The target is a putative pre-16S rRNA nuclease from Pseudomonadota. Its binding site centres on a helix rich in lysine and arginine, with neighbouring loops and a strand.

Target sequence: MATENNEPALRRGKHAGMVLGFDFGSKRIGVATGQAVSATASSLTVLQNQKSSLWTAIEKILDEWQPETLIVGLPLDLDGQETPVSLAARKFAGRLHGRFGLPVEFQDERFTSMDASRQFAELRSQGGVRRKDGALLDAAAARNITQAWLEARSQQS

The starting design is a 92-residue minibinder: QTKNVNFTPLPGGEVLVKATYDGVTLLEVRVDADLEKGVAQLRKMLKIWKKDDDDDDDDDDDDDEDDKWLDKLFDKAVEKAEKELEKVKKKQ

The predicted pose of the binder on its target:
């Protein structure tokens, strides 16, 4: 029996081109899926950032979507320097890698600030922004992070 | 293992400090090449990193052990960067 399996992904069951993006926050974490083939990202869910439930919830998402790569947004300041939240996001990324063994890449959230302005305009054209849409905004932020990452990759190839 | 701390001189008297563990970048910051200013900037980042960890509740202690290796790696990155900044200062 000759198994040339030296691919770590075979044991975890990875879907080609699948990625998950995370919008890290101290209270909530937005999650989005992405497909590198189509360069398309979609909002998935918002998780509570509570140690008692967070990692179990992430594990279930990883089991379902089996991504090749995880993406974490970096909320750097205008000069591109670390902020308290960006350092916490890097710590979160280190925990993702340590717990699940998957590659983790970062997406600079400054490149998605123009998208925030477009999102606001789109919400206005759809009848305004409702004050109970916070969870939708968190998942949309994760989608925007993932989409920006996918678009940057497609332009490089 | 794959612990790397890289220092890249930049125009205008700054140094880019990048600390990576196993492909994950734990720190990427521009600091002044002047020793006192650069070290102060790095130690500020270290305090922020450790303060975030110190805000934990009394939840699972075993999960907190998973993060202590990250803290040690960050400490090492700061110490190594401090030594490299001293070398840059001597070349000025």
């Amino acid at each position: 029996m000759a198994t040339e399996n030296n691919e770590p992904a075979l044991r975890r069951g990875k879907h080609a081109g699948m990625v998950l993006g995370f919008d890290f926050g101290s209270k909530r974490i937005g999650v989005a899926t992405g497909q590198a083939v189509s360069a398309t990202a979609s909002s998935l869910t918002v998780l509570q950032n509570q140690k008692s439930s967070l990692w179990t919830a992430i594990e279930k998402i990883l089991d379902e979507w089996q991504p090749e790569t995880l993406i974490v947004g970096l909320p750097l300041d205008l000069d591109g320097q670390e902020t308290p939240v960006s350092l916490a996001a890097r710590k979160f990324a280190g925990r993702l890698h340590g717990r699940f063994g998957l590659p983790v890449e970062f997406q600079d959230e400054r490149f998605t600030s123009m998208d925030a302005s477009r999102q606001f305009a789109e919400l206005r054209s759809q009848g305004g922004v409702r004050r109970k849409d916070g969870a939708l905004l968190d998942a949309a932020a994760a989608r925007n992070i993932t989409q920006a990452w996918l678009e940057a990759r497609s332009q490089q190839s | 293992q794959t612990k790397n701390v890289n220092f890249t001189p930049l125009p205008g008297g700054e140094v880019l400090v990048k600390a990576t563990y196993d492909g994950v970048t734990l720190l990427e910051v521009r600091v002044d090449a002047d020793l006192e200013k650069g070290v102060a900037q790095l130690r500020k980042m270290l305090k922020i990193w450790k303060k975030d960890d110190d805000d934990d509740d009394d939840d699972d202690d075993d999960d907190d052990e998973d993060d202590k290796w990250l803290d040690k790696l960050f400490d090492k990155a700061v110490e190594k960067a401090e030594k490299e900044l001293e070398k840059v200062k001597k070349k000025q």

The binder's third strand hydrogen-bonds to target Asp79, Gln81, Glu82 and Arg90. Its first helix rests against target Pro84, Leu87, Ala88 and Lys91, while its second covers target Gly94 and forms salt bridges with Lys91, Arg95 and Arg99.

All structures and binding effects here come from computation, not measurement. Each design is compared with the baseline, the best design so far.

## Design 1

What happens with L26F/E28A/L70R, two swaps in the third strand and one in the second helix? The combination is predicted to be strongly deleterious, and the baseline stays. No reliable pose emerges, so the new contacts are unknown. Binder Leu70 normally lies against target Gly94, between Lys91 and Arg95, where a long, positive arginine may fit poorly, but no single swap can be blamed.

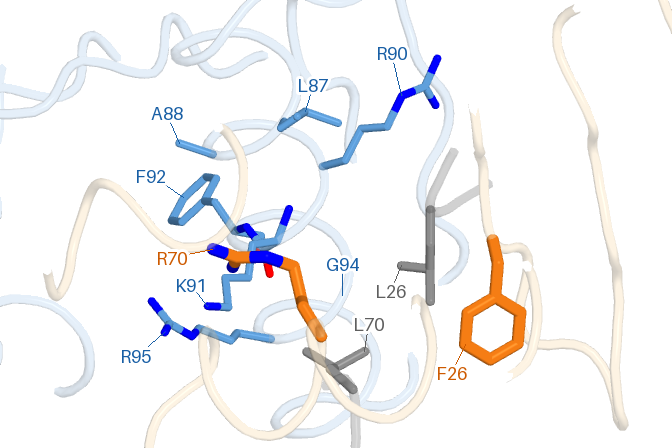
L70R and L26F overlaid on the baseline pose, with old side chains gray, new ones orange, and target residues including Arg90, Lys91 and Gly94 blue. Here and below, any dashes link polar atoms that lie close in one sampled model; the text goes by what most predictions agree on, which may be fewer bonds.

## Design 2

How does D22E/L27I/E28R fare, in the third strand and the loop before it? It is predicted to impair binding and is dropped. In the baseline, binder Asp22 hydrogen-bonds to target His97, binder Leu27 grazes the site, and the backbone of binder Glu28 bonds to target Glu82. The variant cannot be placed with confidence, leaving the cause open.

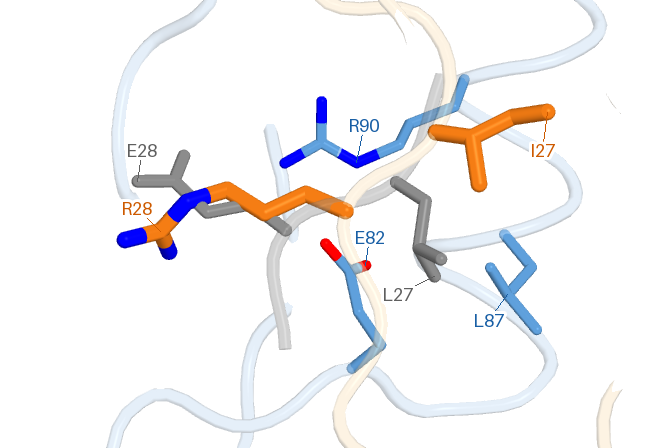
E28R and L27I beside target Glu82, Leu87 and Arg90.

## Design 3

What if D52I/D61G/D66F removes aspartates from both helices and their connecting loop? The predicted effect is positive, and this becomes the baseline. Binder Ile52 extends the aspartate's contact with target Ala88 to Leu87 and Lys91. Binder Phe66 trades a salt bridge with target Arg99 for packing against Gly94 and Arg95. Binder position 61 makes no lasting contact, and binder Asp53 stops packing against target Lys91.

Lysine and arginine have hydrocarbon stems, so even a charged helix offers nonpolar surface. Covering it may explain the joint gain.

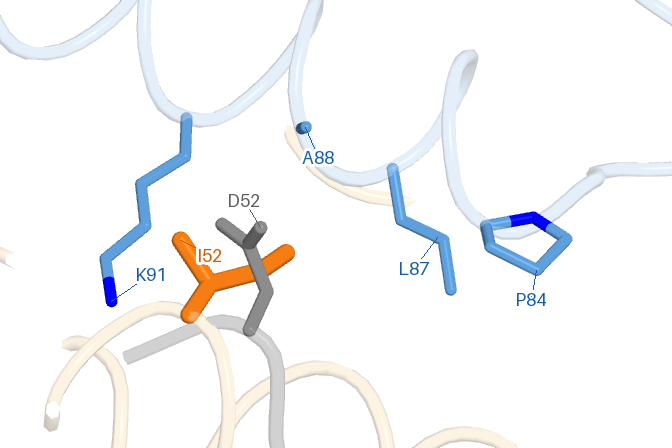
D52I with target Pro84, Leu87, Ala88 and Lys91.

## Design 4

What does K3L/E28A do in the first and third strands? The pair is predicted to boost binding greatly, and both swaps carry forward. The contacts do not show why: binder position 3 has no stable partner, and binder Ala28 keeps the backbone hydrogen bond to target Glu82. A small nonpolar side chain may suit that acidic neighbour, though neither swap is tested alone. E28A also appears in Design 1, so a combination's result need not apply to each member.

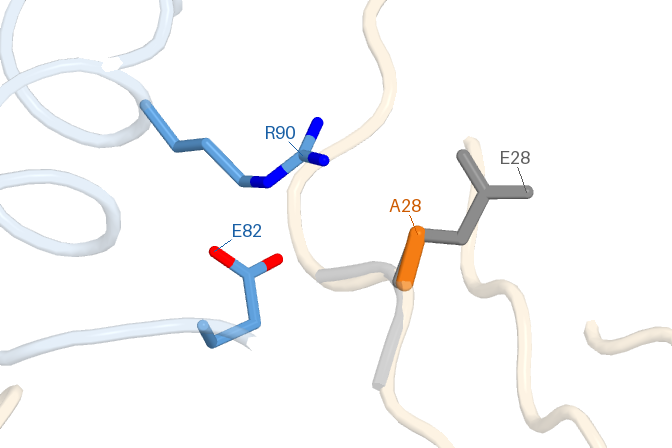
E28A near target Glu82 and Arg90.

## Design 5

Where does Y21W/D57E, in the second strand and the loop between the helices, leave the binder? It is predicted to be beneficial and becomes the baseline. Binder Tyr21 has no steady contact, whereas Trp21 reaches target His97. Binder position 57 stays unengaged. The larger aromatic ring is therefore the likelier contributor, although the swaps arrive together.

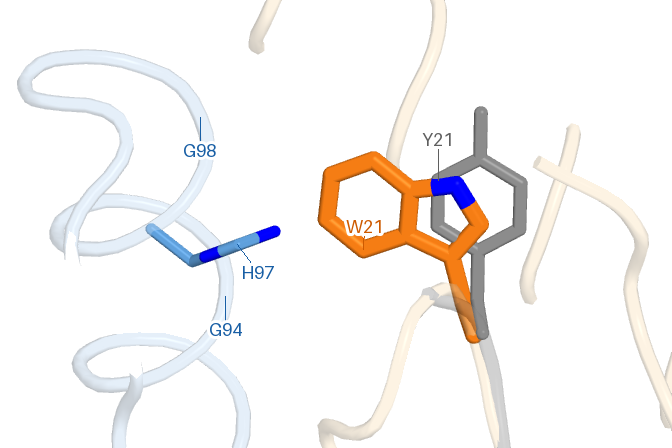
Y21W beside target Gly94, His97 and Gly98.

## Design 6

What follows from W21E/V24P in the second and third strands? Binding is predicted to diminish sharply, so the baseline holds. Binder Glu21 loses the contact with target His97. Binder Pro24 keeps valine's partners, target Ala93, His97 and Phe106, and adds Val104. However, binder Asp22 lets go of target His97, and binder Ala28 loses its bond to target Glu82. Proline lacks a backbone NH and may distort the strand, compounding the loss of the ring.

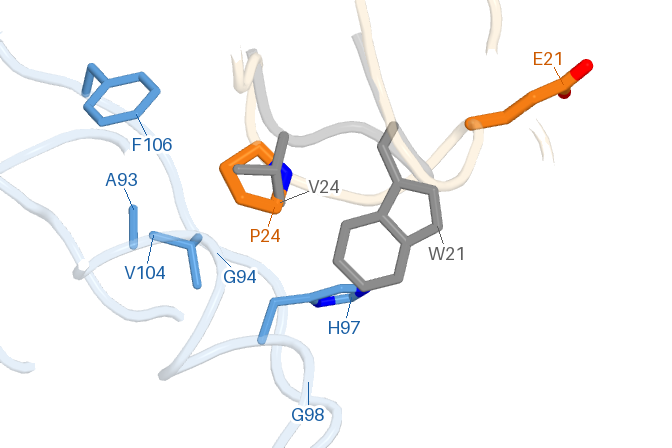
V24P and W21E with target Ala93, His97, Val104 and Phe106.

## Design 7

How about I48V/D64H/L70K, across the helices and their loop? The predicted effect is strongly negative, and the swaps are discarded. Binder Val48 still meets target Pro84 and Leu87, and binder His64 finds no regular partner. Binder Lys70 leaves target Gly94 for Lys91, bringing two positive charges together. That repulsion plausibly contributes, though salt bridges also shift: binder Asp67 loses one with target Lys51, and binder Asp63 gains one with target Arg95.

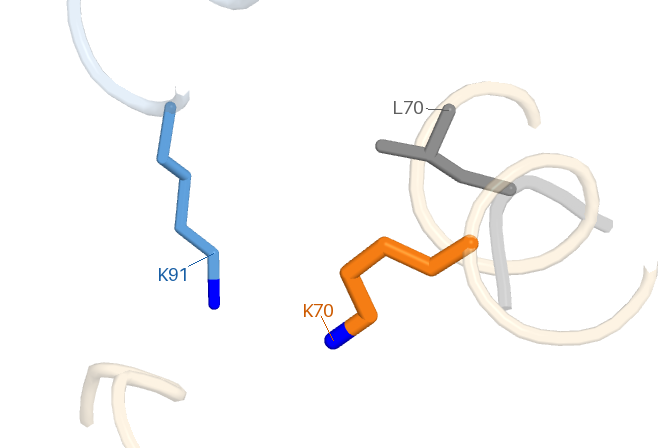
L70K near target Lys91, with the baseline binder overlaid on the new pose.

## Design 8

What comes of M45L/L70Y, one swap in each helix? It is predicted to be deleterious and is not kept. Binder Leu45 retains the contact with target Leu87, and binder Tyr70 the one with target Gly94, but binder Val24 slips off target Ala93. Glycine lets a partner approach closely, so a bulky tyrosine may nudge the binder out of place. M45L could also contribute.

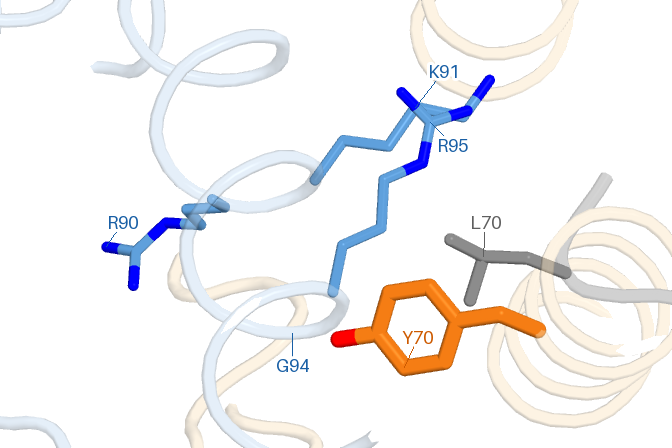
L70Y among target Arg90, Lys91, Gly94 and Arg95.

## Design 9

And if that tyrosine comes with a third-strand swap, as T25Y/L70Y? This pair is predicted to impair binding severely, leaving the baseline in place. Binder Tyr25 preserves the backbone bond to target Arg90. Binder Tyr70 touches target Lys91 as well as Gly94, and binder Val24 again loses target Ala93. The repeated loss casts suspicion on L70Y, but the contacts do not explain the larger penalty.

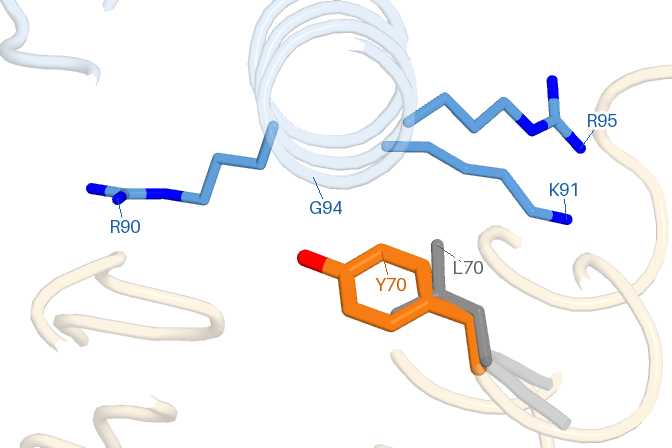
L70Y with target Arg90, Lys91, Gly94 and Arg95 around it.

## Design 10

What is the effect of D64L/F66I, in the loop and second helix? It is predicted to be neutral, so the baseline stays. Binder Leu64 makes no lasting contact. Binder Phe66 covers target Gly94, Arg95 and Gly98, whereas Ile66 reaches only Gly98. Gains elsewhere may offset the losses: binder Leu70 and Phe74 pick up target Arg95 and Leu87 respectively, while binder Val29 leaves target Glu82 and binder Trp49 loses its backbone bond to target Lys91.

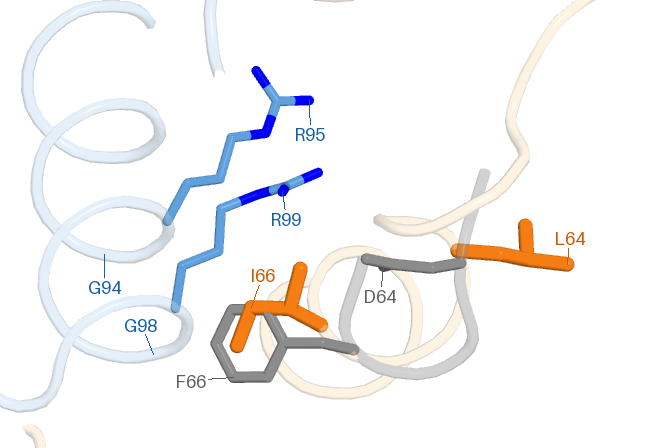
F66I and D64L near target Gly94, Arg95, Gly98 and Arg99.

## Design 11

How does D64T/F66L compare at the same positions? Predicted binding is about unchanged, and neither swap is adopted. Binder Thr64 has no steady partner, binder Leu66 rests on target Arg95 and Gly98, and the surrounding contacts shift as in Design 10. Position 66 seems to accept several hydrophobic shapes, with no need for a ring.

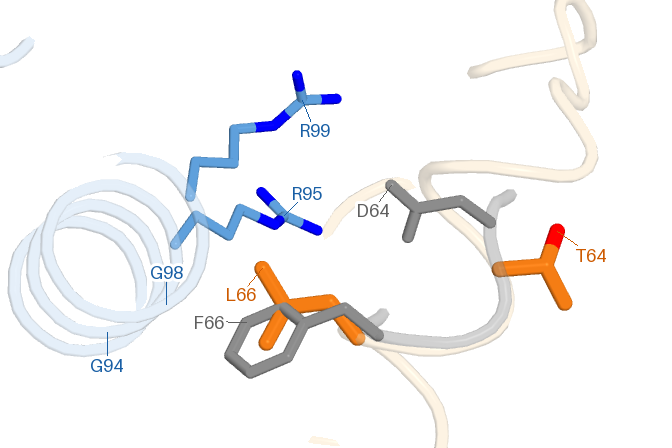
F66L and D64T beside target Gly94, Arg95, Gly98 and Arg99.

## Design 12

What happens when I48V/D53S/D71E alters both helices? It is predicted to diminish binding greatly and is set aside. Binder Ser53 exchanges salt bridges with target Lys51 and Arg95 for a hydrogen bond to Lys91. Binder Glu71, though still acidic, loses the bridge to target Lys91, suggesting that reach matters as well as charge. Binder Val48 keeps its partners, but binder Met45 leaves target Leu87. The lost charge pairs are a plausible cause, without clearing I48V.

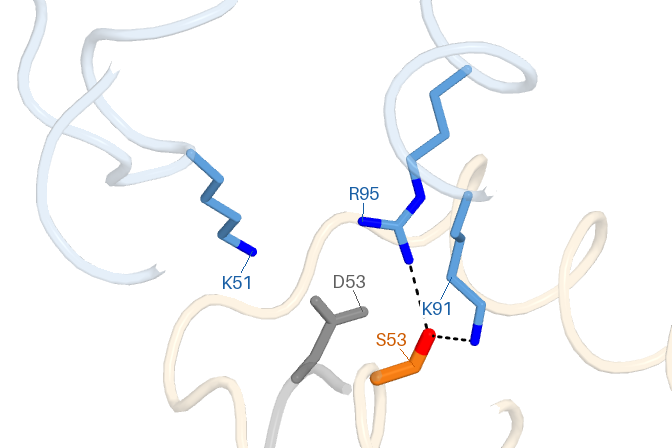
D53S with target Lys51, Lys91 and Arg95.

## Design 13

What does L26A/R30L/D67G bring to the third strand and second helix? The predicted effect is heavily negative, and the baseline stands. With no trustworthy pose, only the old contacts offer clues. Binder Arg30 hydrogen-bonds to the backbone of target Asp79, which a leucine side chain cannot do. Binder Asp67 pairs with target Lys51 and Arg95, whereas glycine is uncharged and tends to loosen helices. Binder Leu26 only brushes the target but might support the fold.

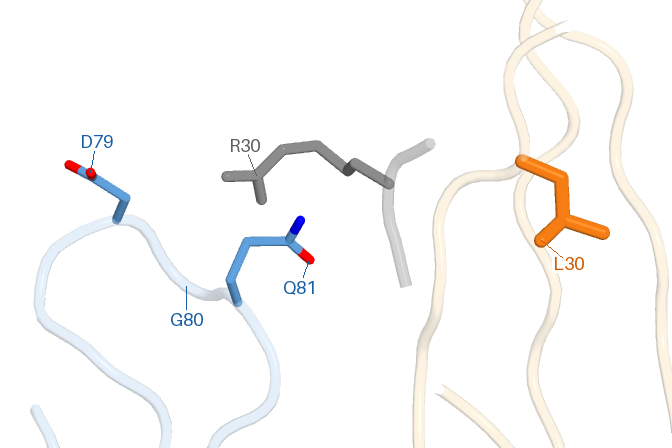
R30L overlaid on the baseline pose, near target Asp79, Gly80 and Gln81.

## Design 14

How does the binder respond to A28S/D53E, in the third strand and first helix? The pair is predicted to impair binding and is dropped. Binder Ser28 keeps the backbone bond to target Glu82. Binder Glu53 retains the bridges to target Lys51 and Arg95 but no longer packs against Lys51, while binder Ile52 gains target Leu87. These modest changes leave the result largely unexplained.

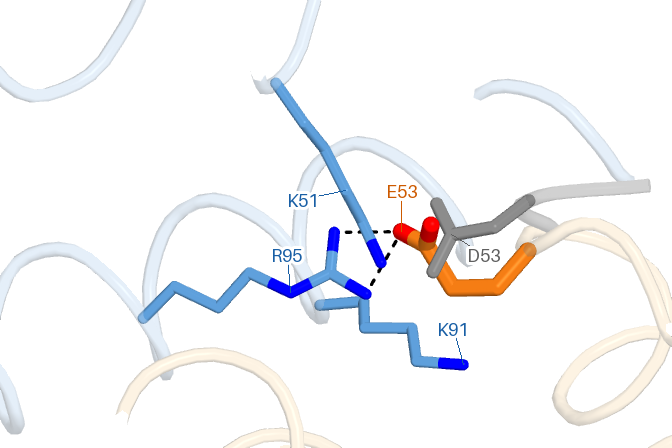
D53E among target Lys51, Lys91 and Arg95.

## Design 15

What about T25R/D56Y, in the third strand and the loop between the helices? It is predicted to be neutral, and the baseline remains. Binder Arg25 keeps the backbone bond to target Arg90 and adds packing against Phe106. Binder Tyr56 only skims target Phe24, Asn49 and Lys51, where the aspartate rests on Lys51, and binder Asp67 loses its bridge to that lysine. Gains and losses may cancel.

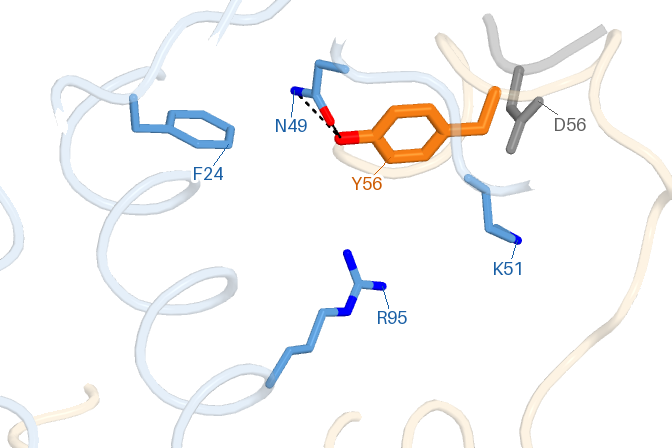
D56Y near target Phe24, Asn49, Lys51 and Arg95.

## What this target wants

The best overall is Design 5, which carries K3L/Y21W/E28A/D52I/D57E/D61G/D66F relative to the start. It is predicted to improve binding greatly, and its interface is modelled with confidence.

Final sequence: QTLNVNFTPLPGGEVLVKATWDGVTLLAVRVDADLEKGVAQLRKMLKIWKKIDDDDEDDDGDDDEFDKWLDKLFDKAVEKAEKELEKVKKKQ

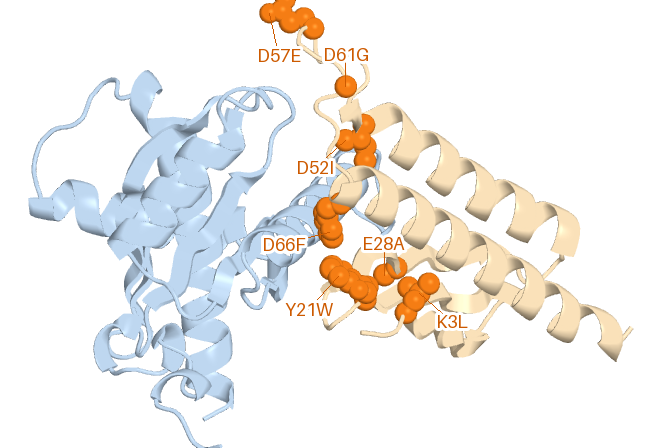
The final complex, with the target pale blue, the binder pale orange, and side chains that differ from the start as orange spheres.

The predictions favor a binder strand held by backbone hydrogen bonds from positions 25, 28 and 30 to target Arg90, Glu82 and Gln81, with alanine at 28 and arginine at 30. Nearby, binder Trp21, Asp22 and Val24 surround target His97 with a large ring, a hydrogen bond and a small hydrophobic group.

Along the target helix, they favor nonpolar packing from binder Met45, Ile48, Trp49, Ile52 and Leu70, plus phenylalanine, leucine or isoleucine at 66. Short acidic side chains at binder positions 53, 67 and 71 complement target Lys51, Arg95 and Lys91.

They disfavor designs with a positive charge or tyrosine at binder position 70, proline at 24, valine at 48, or replacements for those three aspartates. Because every design combines swaps, these preferences remain inferences about individual positions.